# Sequence changes in a minibinder against a bacterial CopZ zinc binding domain-containing protein

The target was a CopZ zinc binding domain-containing protein from bacteria.

Target sequence: MSQCCVTSHTGASPTCPKNGKPTRPVGRNTVEGLIKPEIKADLLPQPYYYCNAPDCDTVYVSEGGDHLITKDMLTVRVGIKESEDPIPLCYCFEYERSDVQEDIRLKNNTEIETIIRQHVKAKECWCEEANPSGACCLGEVAKAIKLAKALKDQGLL

Starting binder sequence: QKIYEYSLYYNYLEEDYAYDDIYEVYMKYMSEDDDFMLSQIDYTFKNNIVTFKYKGDIYIIYLLKQ

Folding the sequences together gives this model.
Amino acid sequence: MSQCCVTSHTGASPTCPKNGKPTRPVGRNTVEGLIKPEIKADLLPQPYYYCNAPDCDTVYVSEGGDHLITKDMLTVRVGIKESEDPIPLCYCFEYERSDVQEDIRLKNNTEIETIIRQHVKAKECWCEEANPSGACCLGEVAKAIKLAKALKDQGLL
Amino acid sequence: QKIYEYSLYYNYLEEDYAYDDIYEVYMKYMSEDDDFMLSQIDYTFKNNIVTFKYKGDIYIIYLLKQ
Repeated sequence: MSQCCVTSHTGASPTCPKNGKPTRPVGRNTVEGLIKPEIKADLLPQPYYYCNAPDCDTVYVSEGGDHLITKDMLTVRVGIKESEDPIPLCYCFEYERSDVQEDIRLKNNTEIETIIRQHVKAKECWCEEANPSGACCLGEVAKAIKLAKALKDQGLL
Repeated sequence: QKIYEYSLYYNYLEEDYAYDDIYEVYMKYMSEDDDFMLSQIDYTFKNNIVTFKYKGDIYIIYLLKQ
């Protein structure tokens, strides 16, 4: 019996049980690839969803809401849920939030976005396996650059 | 000045995904433009519509529920 039918995202995304915010679909391969080996046996034959709330420890929620995977159950840090360095920003190319902030502090500019985009266009990216969200990091990179520039403008960087 | 209109379909709509929505449109429809820098895009979000200007043109993304 194929697992693909029971793990397919066919309905509305649930809300996160811990905070009530919407979640987004995440691929089974992402979840299986990033959770600790001892957690894999607990996975349900259900679609999983990504919780992006920064002040919530929950990373993944099963469709039925009866299995929650928290950030301490992953083999990587979940950057949007961390307040202390190292804060991962791009998993494929190992950029951290501090890399962006240092570029902006020293040069008021950064090449990191351009470099990542060039790799993505060259199909040298494996975001579905490396990023806990299962998505491209460039949206988060853009946010980090804007934040770093705002902090520098305020004298805080 | 040109106006470009796109539709994206989601189960839930929120603003904190706007850069991801803009990036999806870029990759699908604008990826030949090597000058495009997502971090330099200022967007507005209102009534589930993401709007931004780029190189003198207007881009409108309608976020629609499935």

All structures and binding effects described here were predicted by computation, and none was measured.

## Asp16 to Asn and Ser31 to Glu

Changing binder Asp16 to Asn and Ser31 to Glu left predicted binding about the same. Both positions lay in loops. Asn16 kept the backbone hydrogen bond to target Lys143, an interaction that needs no particular side chain. Glu31 lost the backbone hydrogen bond to target Lys121 and only grazed that residue, while binder Met37 gained a contact with target Thr114. Loss and gain may have offset each other. The starting design remained the running best.

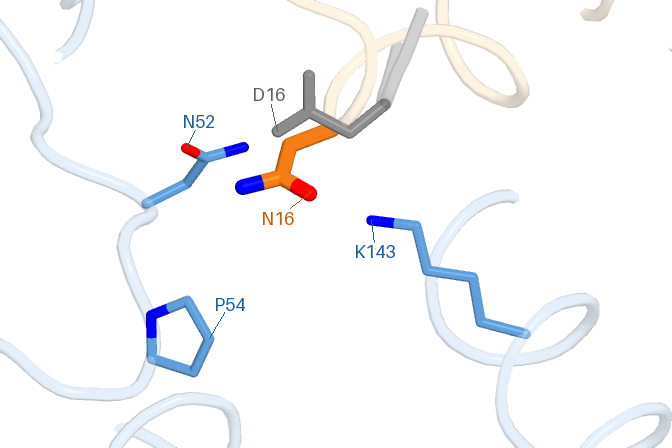
Asp16 to Asn near target Asn52, Pro54 and Lys143, with the old side chain in gray, the new one in orange and target residues in blue. Each close-up shows one of several predicted models, with close polar atoms joined by dashes; the text counts only contacts that most of the models share.

## Tyr12 to Phe and Asp34 to Trp

The variant combining Tyr12 to Phe with Asp34 to Trp ranked far worse. Of these two binder loop residues, Tyr12 had only brushed target Ser13 and Thr23, whereas Asp34 had formed a backbone hydrogen bond to target Arg117 and a salt bridge with target Lys121. The variant could not be placed reliably on the target. Replacing the acid with a bulky, neutral ring was a plausible cause, although the two changes were not separated.

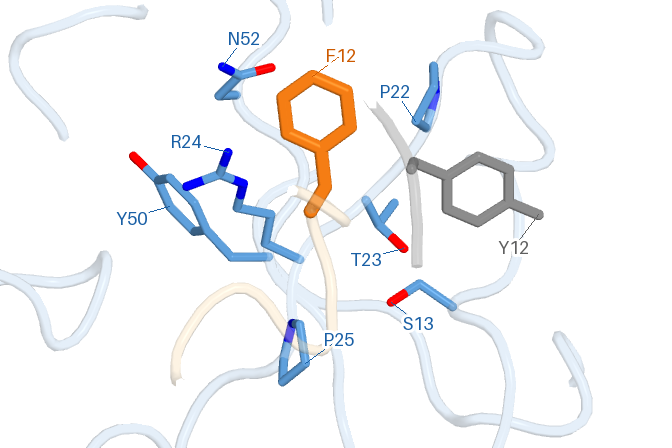
Tyr12 to Phe, overlaid on the earlier design's pose, with target Ser13, Pro22, Thr23 and Arg24.

## Leu38 to Arg

Binder Leu38 to Arg was strongly disfavored by the calculation. This loop leucine had rested against target Ala142 while its backbone hydrogen-bonded to target Glu113. With arginine, no dependable binding arrangement emerged. A long, charged side chain probably suited the small nonpolar surface poorly, despite the nearby glutamate.

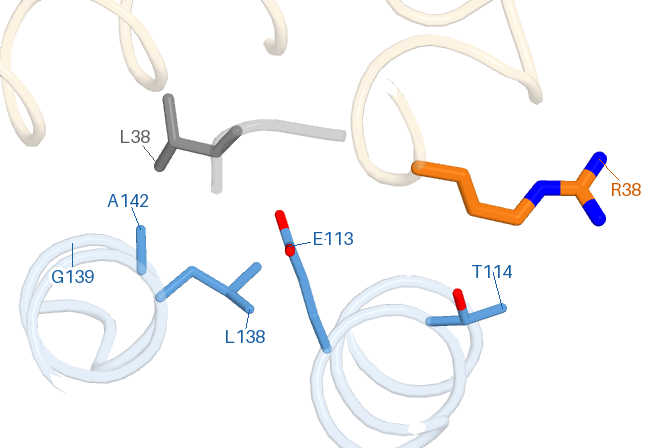
Leu38 to Arg, overlaid on the earlier pose, with target Glu113, Leu138 and Ala142.

## Tyr10 to Phe and Met37 to Gln

Predicted binding was much weaker with Tyr10 to Phe and Met37 to Gln. Tyr10, in the binder's first strand, had made marginal contact with target Arg24, and binder loop residue Met37 had lain against target Glu113. The changes removed a hydroxyl at one site and introduced a polar amide at the other. The resulting complex was too uncertain to show which mattered.

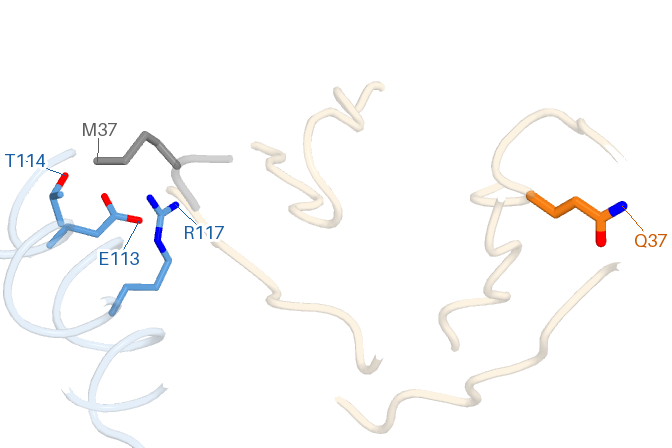
Met37 to Gln, superimposed on the earlier pose, with target Glu113, Thr114 and Arg117.

## Asp34 to Met

On its own, binder Asp34 to Met was predicted to weaken binding greatly. No well-defined complex was obtained. Methionine could in principle have kept the backbone hydrogen bond to target Arg117, but not the salt bridge with target Lys121. Together with the earlier tryptophan variant, this suggested that the loop needed a negative charge beside these two basic residues.

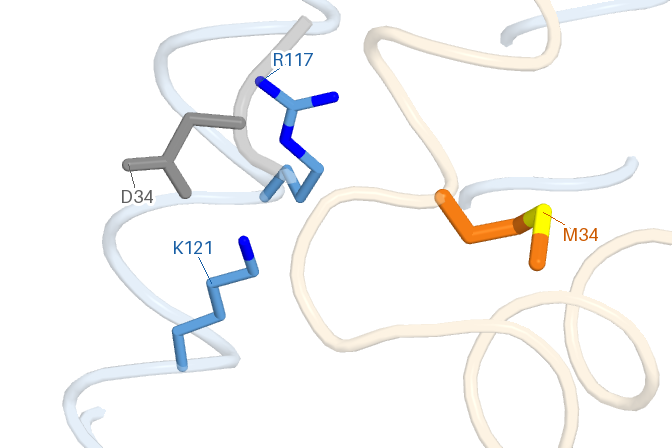
Asp34 to Met, overlaid on the earlier pose, with target Arg117 and Lys121.

## Ser31 to Ile and Met37 to Leu

The variant carrying Ser31 to Ile and Met37 to Leu ranked better. Binder Ile31 retained the backbone hydrogen bond to target Lys121 and added packing against that residue, whose long aliphatic stem can accommodate a nonpolar neighbor. Binder Leu37 lay against target Glu113 as methionine had. The added packing or the lower flexibility of leucine may have helped, but neither loop change could be credited alone. Both were carried forward in the new running best.

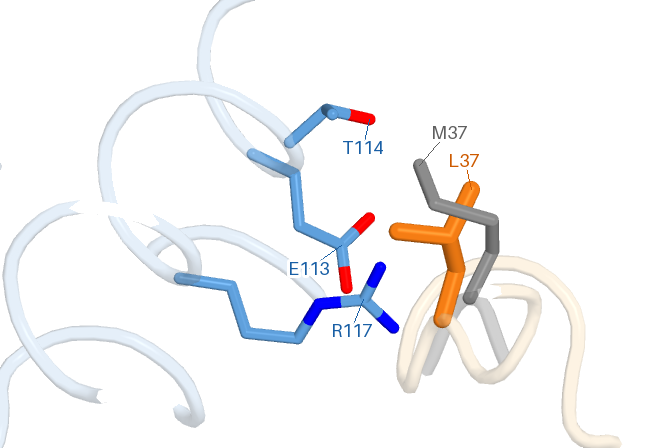
Met37 to Leu beside target Glu113, Thr114 and Arg117.

## Tyr19 to Thr

The calculation heavily disfavored Tyr19 to Thr. In the running best, this tyrosine in the binder's first helix had spread across target Gly139, Ala142, Lys143 and Lys146, along one face of a helix. The variant had no trustworthy placement. Threonine was probably too short to cover that surface, and its branched side chain is also less suited to a helix.

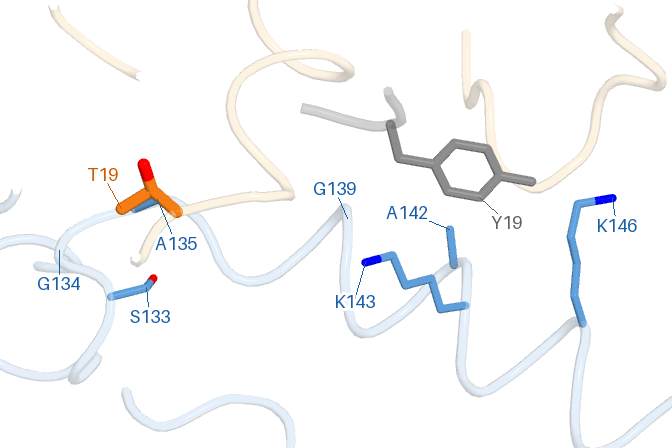
Tyr19 to Thr, superimposed on the earlier pose, with target Gly139, Ala142, Lys143 and Lys146.

## Leu38 to Asp

With binder Leu38 changed to Asp, predicted binding was far weaker. Leucine had contacted both Leu138 and Ala142 of the target in the running best, whereas the variant's contacts could not be established. Aspartate would have brought a negative charge to this nonpolar patch, close to target Glu113. Since arginine had also fared badly, the position appeared to need a hydrophobic side chain.

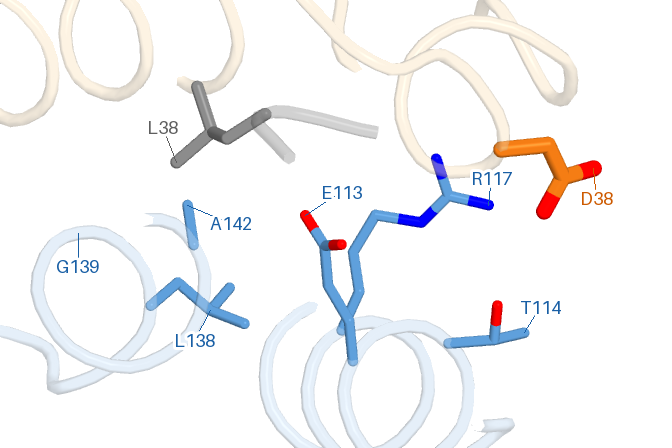
Leu38 to Asp, overlaid on the earlier pose, with target Glu113, Leu138 and Ala142.

## Tyr6 to Phe

Tyr6 to Phe ranked far worse than the running best. This residue in the binder's first strand had made no persistent contact with the target, yet removing its hydroxyl left the binding arrangement uncertain. The interface contacts did not explain the result, although an effect on the binder's own fold was possible.

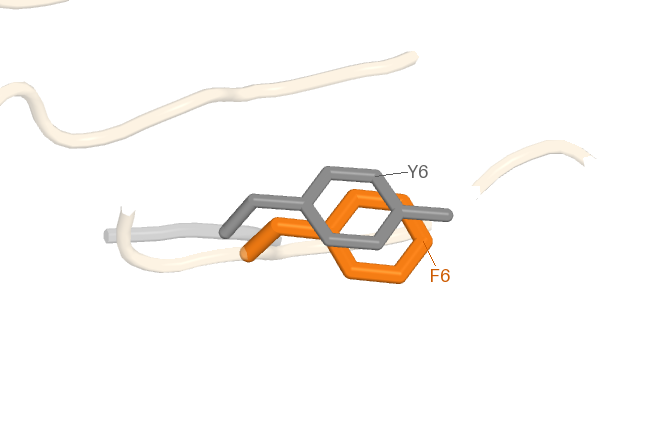
Tyr6 to Phe, overlaid on the earlier pose, with no target residue near enough to draw.

## Asp33 to His and Ser39 to Ile

Together, the binder loop changes Asp33 to His and Ser39 to Ile were predicted to weaken binding sharply. Asp33 had only skimmed target Arg117. Ser39 had hydrogen-bonded to target Glu113 through both backbone and side chain while fitting against target Ala142 and Ile145. The variant gave no reliable complex. Isoleucine lacks the hydroxyl and may have crowded this site, but a contribution from His33 could not be excluded.

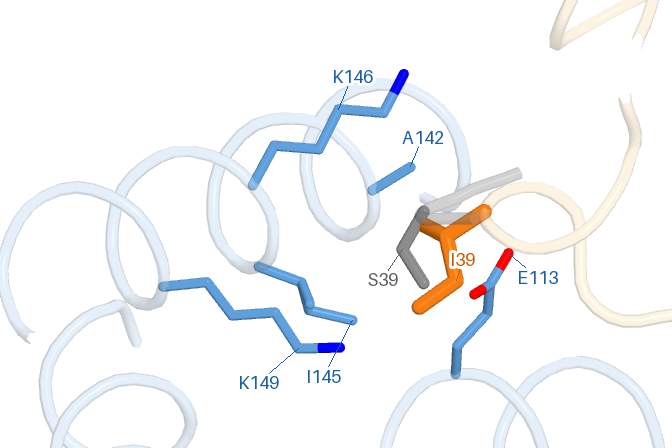
Ser39 to Ile among target Glu113, Ala142, Ile145 and Lys146.

## Tyr23 to Phe

Tyr23 to Phe, in the binder's first helix, was strongly disfavored by the calculation. Tyrosine had sat against target Cys136 and Leu138. Phenylalanine preserved the ring, yet the variant could not be positioned with confidence. The hydroxyl therefore seemed important, for a reason that these packing contacts did not reveal.

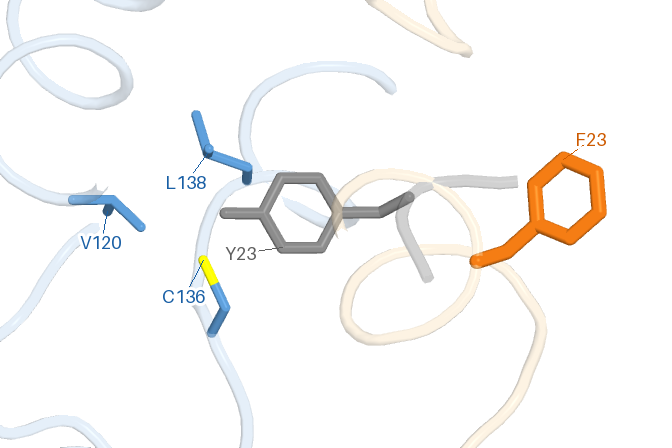
Tyr23 to Phe, superimposed on the earlier pose, with target Val120, Cys136 and Leu138.

## Asp35 to Pro and Asp42 to Ser

Changing binder loop residues Asp35 to Pro and Asp42 to Ser made predicted binding much weaker. Pro35, like the aspartate, made only glancing contact with target Arg117. Ser42 lost the salt bridge with target Lys146 and scarcely reached it, although binder Tyr19 gained a hydrogen bond to that lysine. Elsewhere, binder Tyr26 lost its packing against target Arg117, and binder Ile31 lost both its hydrogen bond and its packing with target Lys121. The missing charge pair, a loop reshaped by proline, or both could have been responsible.

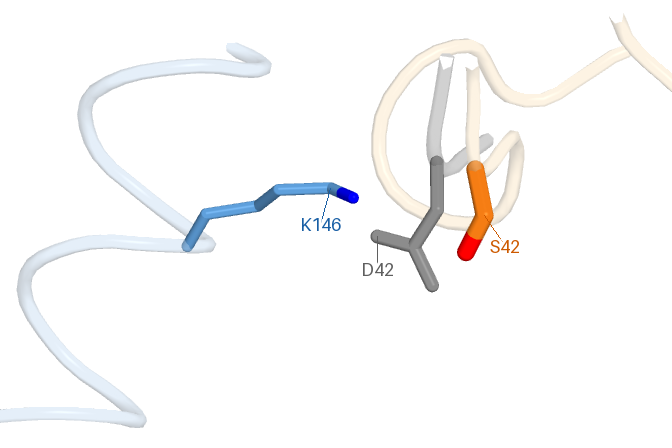
Asp42 to Ser beside target Lys146.

## Phe36 to Met

The binder variant Phe36 to Met ranked worse. The backbone hydrogen bond from this loop position to target Arg117 persisted, so the contacts did not account for the decline. The aromatic ring may have supported the loop's shape better than the more flexible methionine.

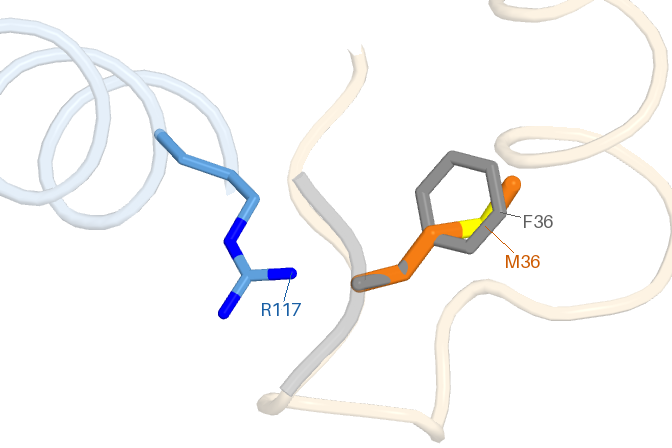
Phe36 to Met beside target Arg117.

## Tyr10 to Phe and Glu14 to Asp

A large loss of binding was predicted for Tyr10 to Phe combined with Glu14 to Asp. Binder Tyr10 had lightly touched target Arg24, and binder loop residue Glu14 had leaned on target Pro22. The variant's position on the target was unresolved. Aspartate kept the charge but may have been too short to reach the proline. However, Phe10 had also appeared in an earlier disfavored pair, so either change could have been the cause.

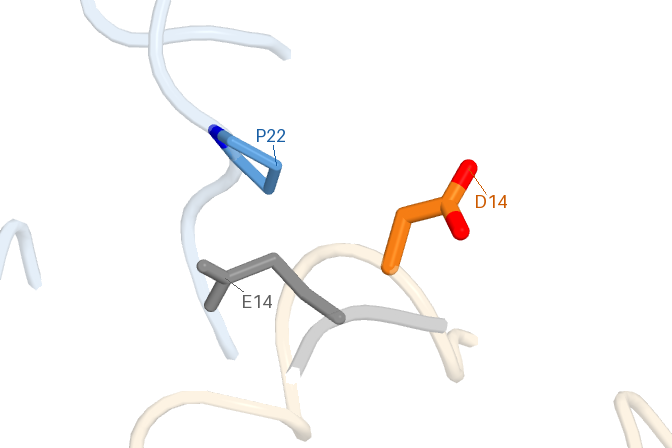
Glu14 to Asp, overlaid on the earlier pose, with target Pro22.

## Glu32 to Asn

Binder Glu32 to Asn ranked far worse. The loop glutamate had made only slight contact with target Lys121, and no credible arrangement was found after its replacement. Losing a negative charge near the lysine may have reduced longer-range attraction, but so faint a contact did not explain the size of the effect.

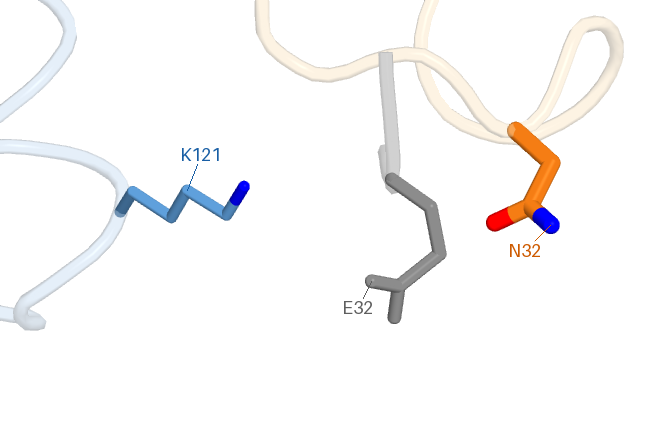
Glu32 to Asn, superimposed on the earlier pose, with target Lys121.

## Tyr23 to Phe and Ser39 to Met

The calculation strongly disfavored pairing Tyr23 to Phe with Ser39 to Met. The complex was too poorly defined to tell what became of binder Tyr23's contacts with target Cys136 and Leu138. Methionine could not have reproduced the hydrogen bond from the hydroxyl of binder Ser39 to target Glu113. Because Phe23 alone had already caused a large decline, this variant said little about position 39.

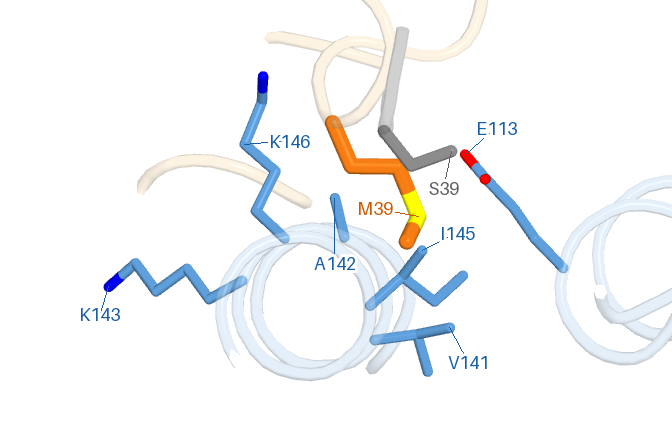
Ser39 to Met, overlaid on the earlier pose, with target Glu113, Ala142, Ile145 and Lys146.

## Leu37 to Met and Gln40 to Lys

Predicted binding was far weaker after the binder loop changes Leu37 to Met and Gln40 to Lys. Leu37 had rested on target Glu113, Gln40 had lacked a lasting target contact, and the variant had no reliable placement. Methionine at position 37 had been compatible with the starting interface, which cast suspicion on Lys40. Its positive charge might have been repelled by target Lys146 or Lys149, although that change was not tested alone.

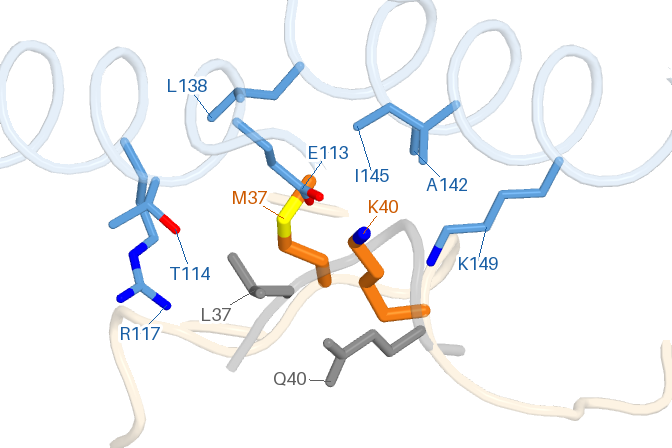
Leu37 to Met and Gln40 to Lys, overlaid on the earlier pose, with target Glu113, Arg117, Ile145 and Lys149.

## Leu64 to Ile

Leu64 to Ile, in the binder's fourth strand, was favored by the calculation. Neither side chain made persistent contact with the target, but binder Tyr19 gained a hydrogen bond to target Lys146. Isoleucine suits strands and may have acted indirectly through the binder's fold. The same hydrogen bond had appeared in the disfavored Pro35 and Ser42 variant, so it did not guarantee improvement. Ile64 was carried forward in the running best.

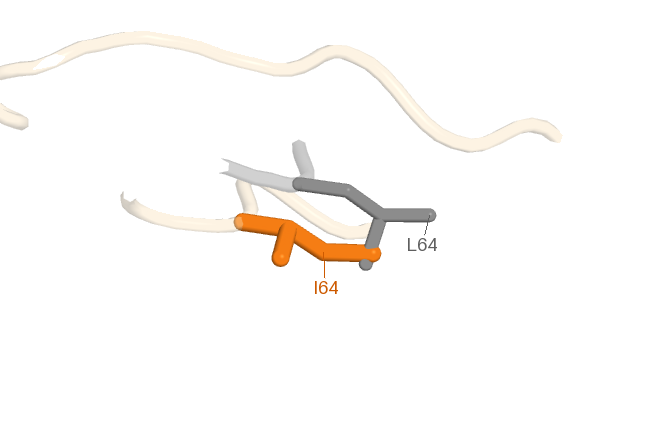
Leu64 to Ile, with no target residue near enough to draw.

## Tyr10 to Glu and Tyr23 to Phe

The variant with Tyr10 to Glu and Tyr23 to Phe ranked far worse. In the running best, binder Tyr10 had lain against target Arg24, and binder Tyr23 against target Cys136 and Leu138. Glutamate could in principle have paired with the arginine, but no dependable complex emerged to show this. Phe23 had been enough by itself to cause a large decline, leaving the effect of Glu10 unknown.

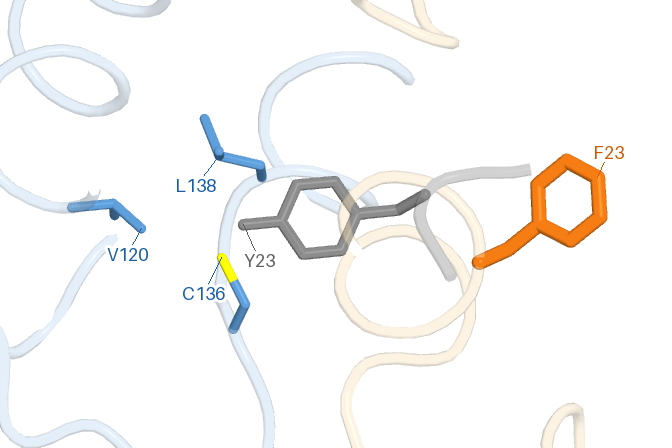
Tyr23 to Phe, overlaid on the earlier pose, with target Val120, Cys136 and Leu138.

## The final design

The overall best design carried Ser31 to Ile, Met37 to Leu and Leu64 to Ile. It ranked better than the start, and its interface was predicted with confidence.

Final binder sequence: QKIYEYSLYYNYLEEDYAYDDIYEVYMKYMIEDDDFLLSQIDYTFKNNIVTFKYKGDIYIIYLIKQ

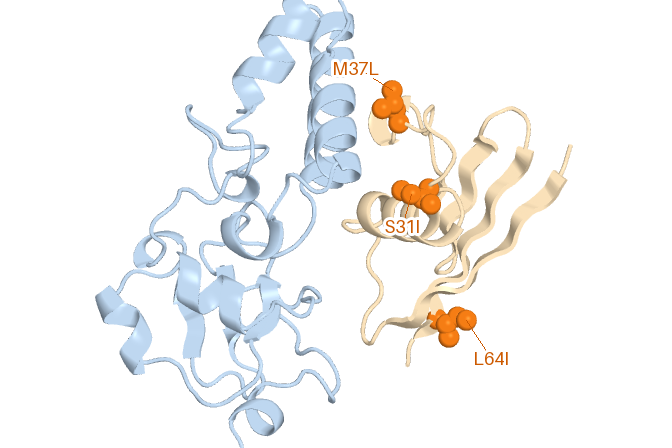
The whole final complex, with the target in pale blue, the binder in pale orange and side chains that differ from the start as orange spheres.

## What the predictions favored against this target

The predictions favored acidic binder residues opposite the target's basic side chains. In the final complex, binder Asp16, Asp21, Asp34 and Asp42 formed salt bridges with target Lys21, Arg24, Lys121 and Lys146, respectively. The evidence was clearest for Asp34, whereas Asn16 had been tolerated in a paired change to the starting design.

One binder loop carried much of the interface. The backbones of its Asp34 and Phe36 hydrogen-bonded to target Arg117, and those of its Leu38 and Ser39 to target Glu113. The predictions favored an aromatic ring at position 36, a hydrophobic side chain at 38 and, less certainly, a small hydroxyl-bearing one at 39. Nonpolar Ile31 and Leu37 were favored as a pair, although Ile31 was no longer among the final design's steady contacts.

In the binder's first helix, the predictions favored tyrosine at position 19, covering target Ala142, Lys143 and Lys146, and at position 23, against target Cys136 and Leu138. Binder Tyr10, Asn11, Tyr12, Glu14 and Tyr17 engaged the target loops around Ala12, Pro22, Arg24 and Asn52, but none was changed alone.

The binder changes to avoid, according to the predictions, were adding either charge at position 38, removing the acid at 32 or 34, shortening Tyr19, and deleting the hydroxyl of Tyr6 or Tyr23. Conservative changes away from the interface could not be assumed neutral, since Phe6 was strongly disfavored and Ile64 was favored.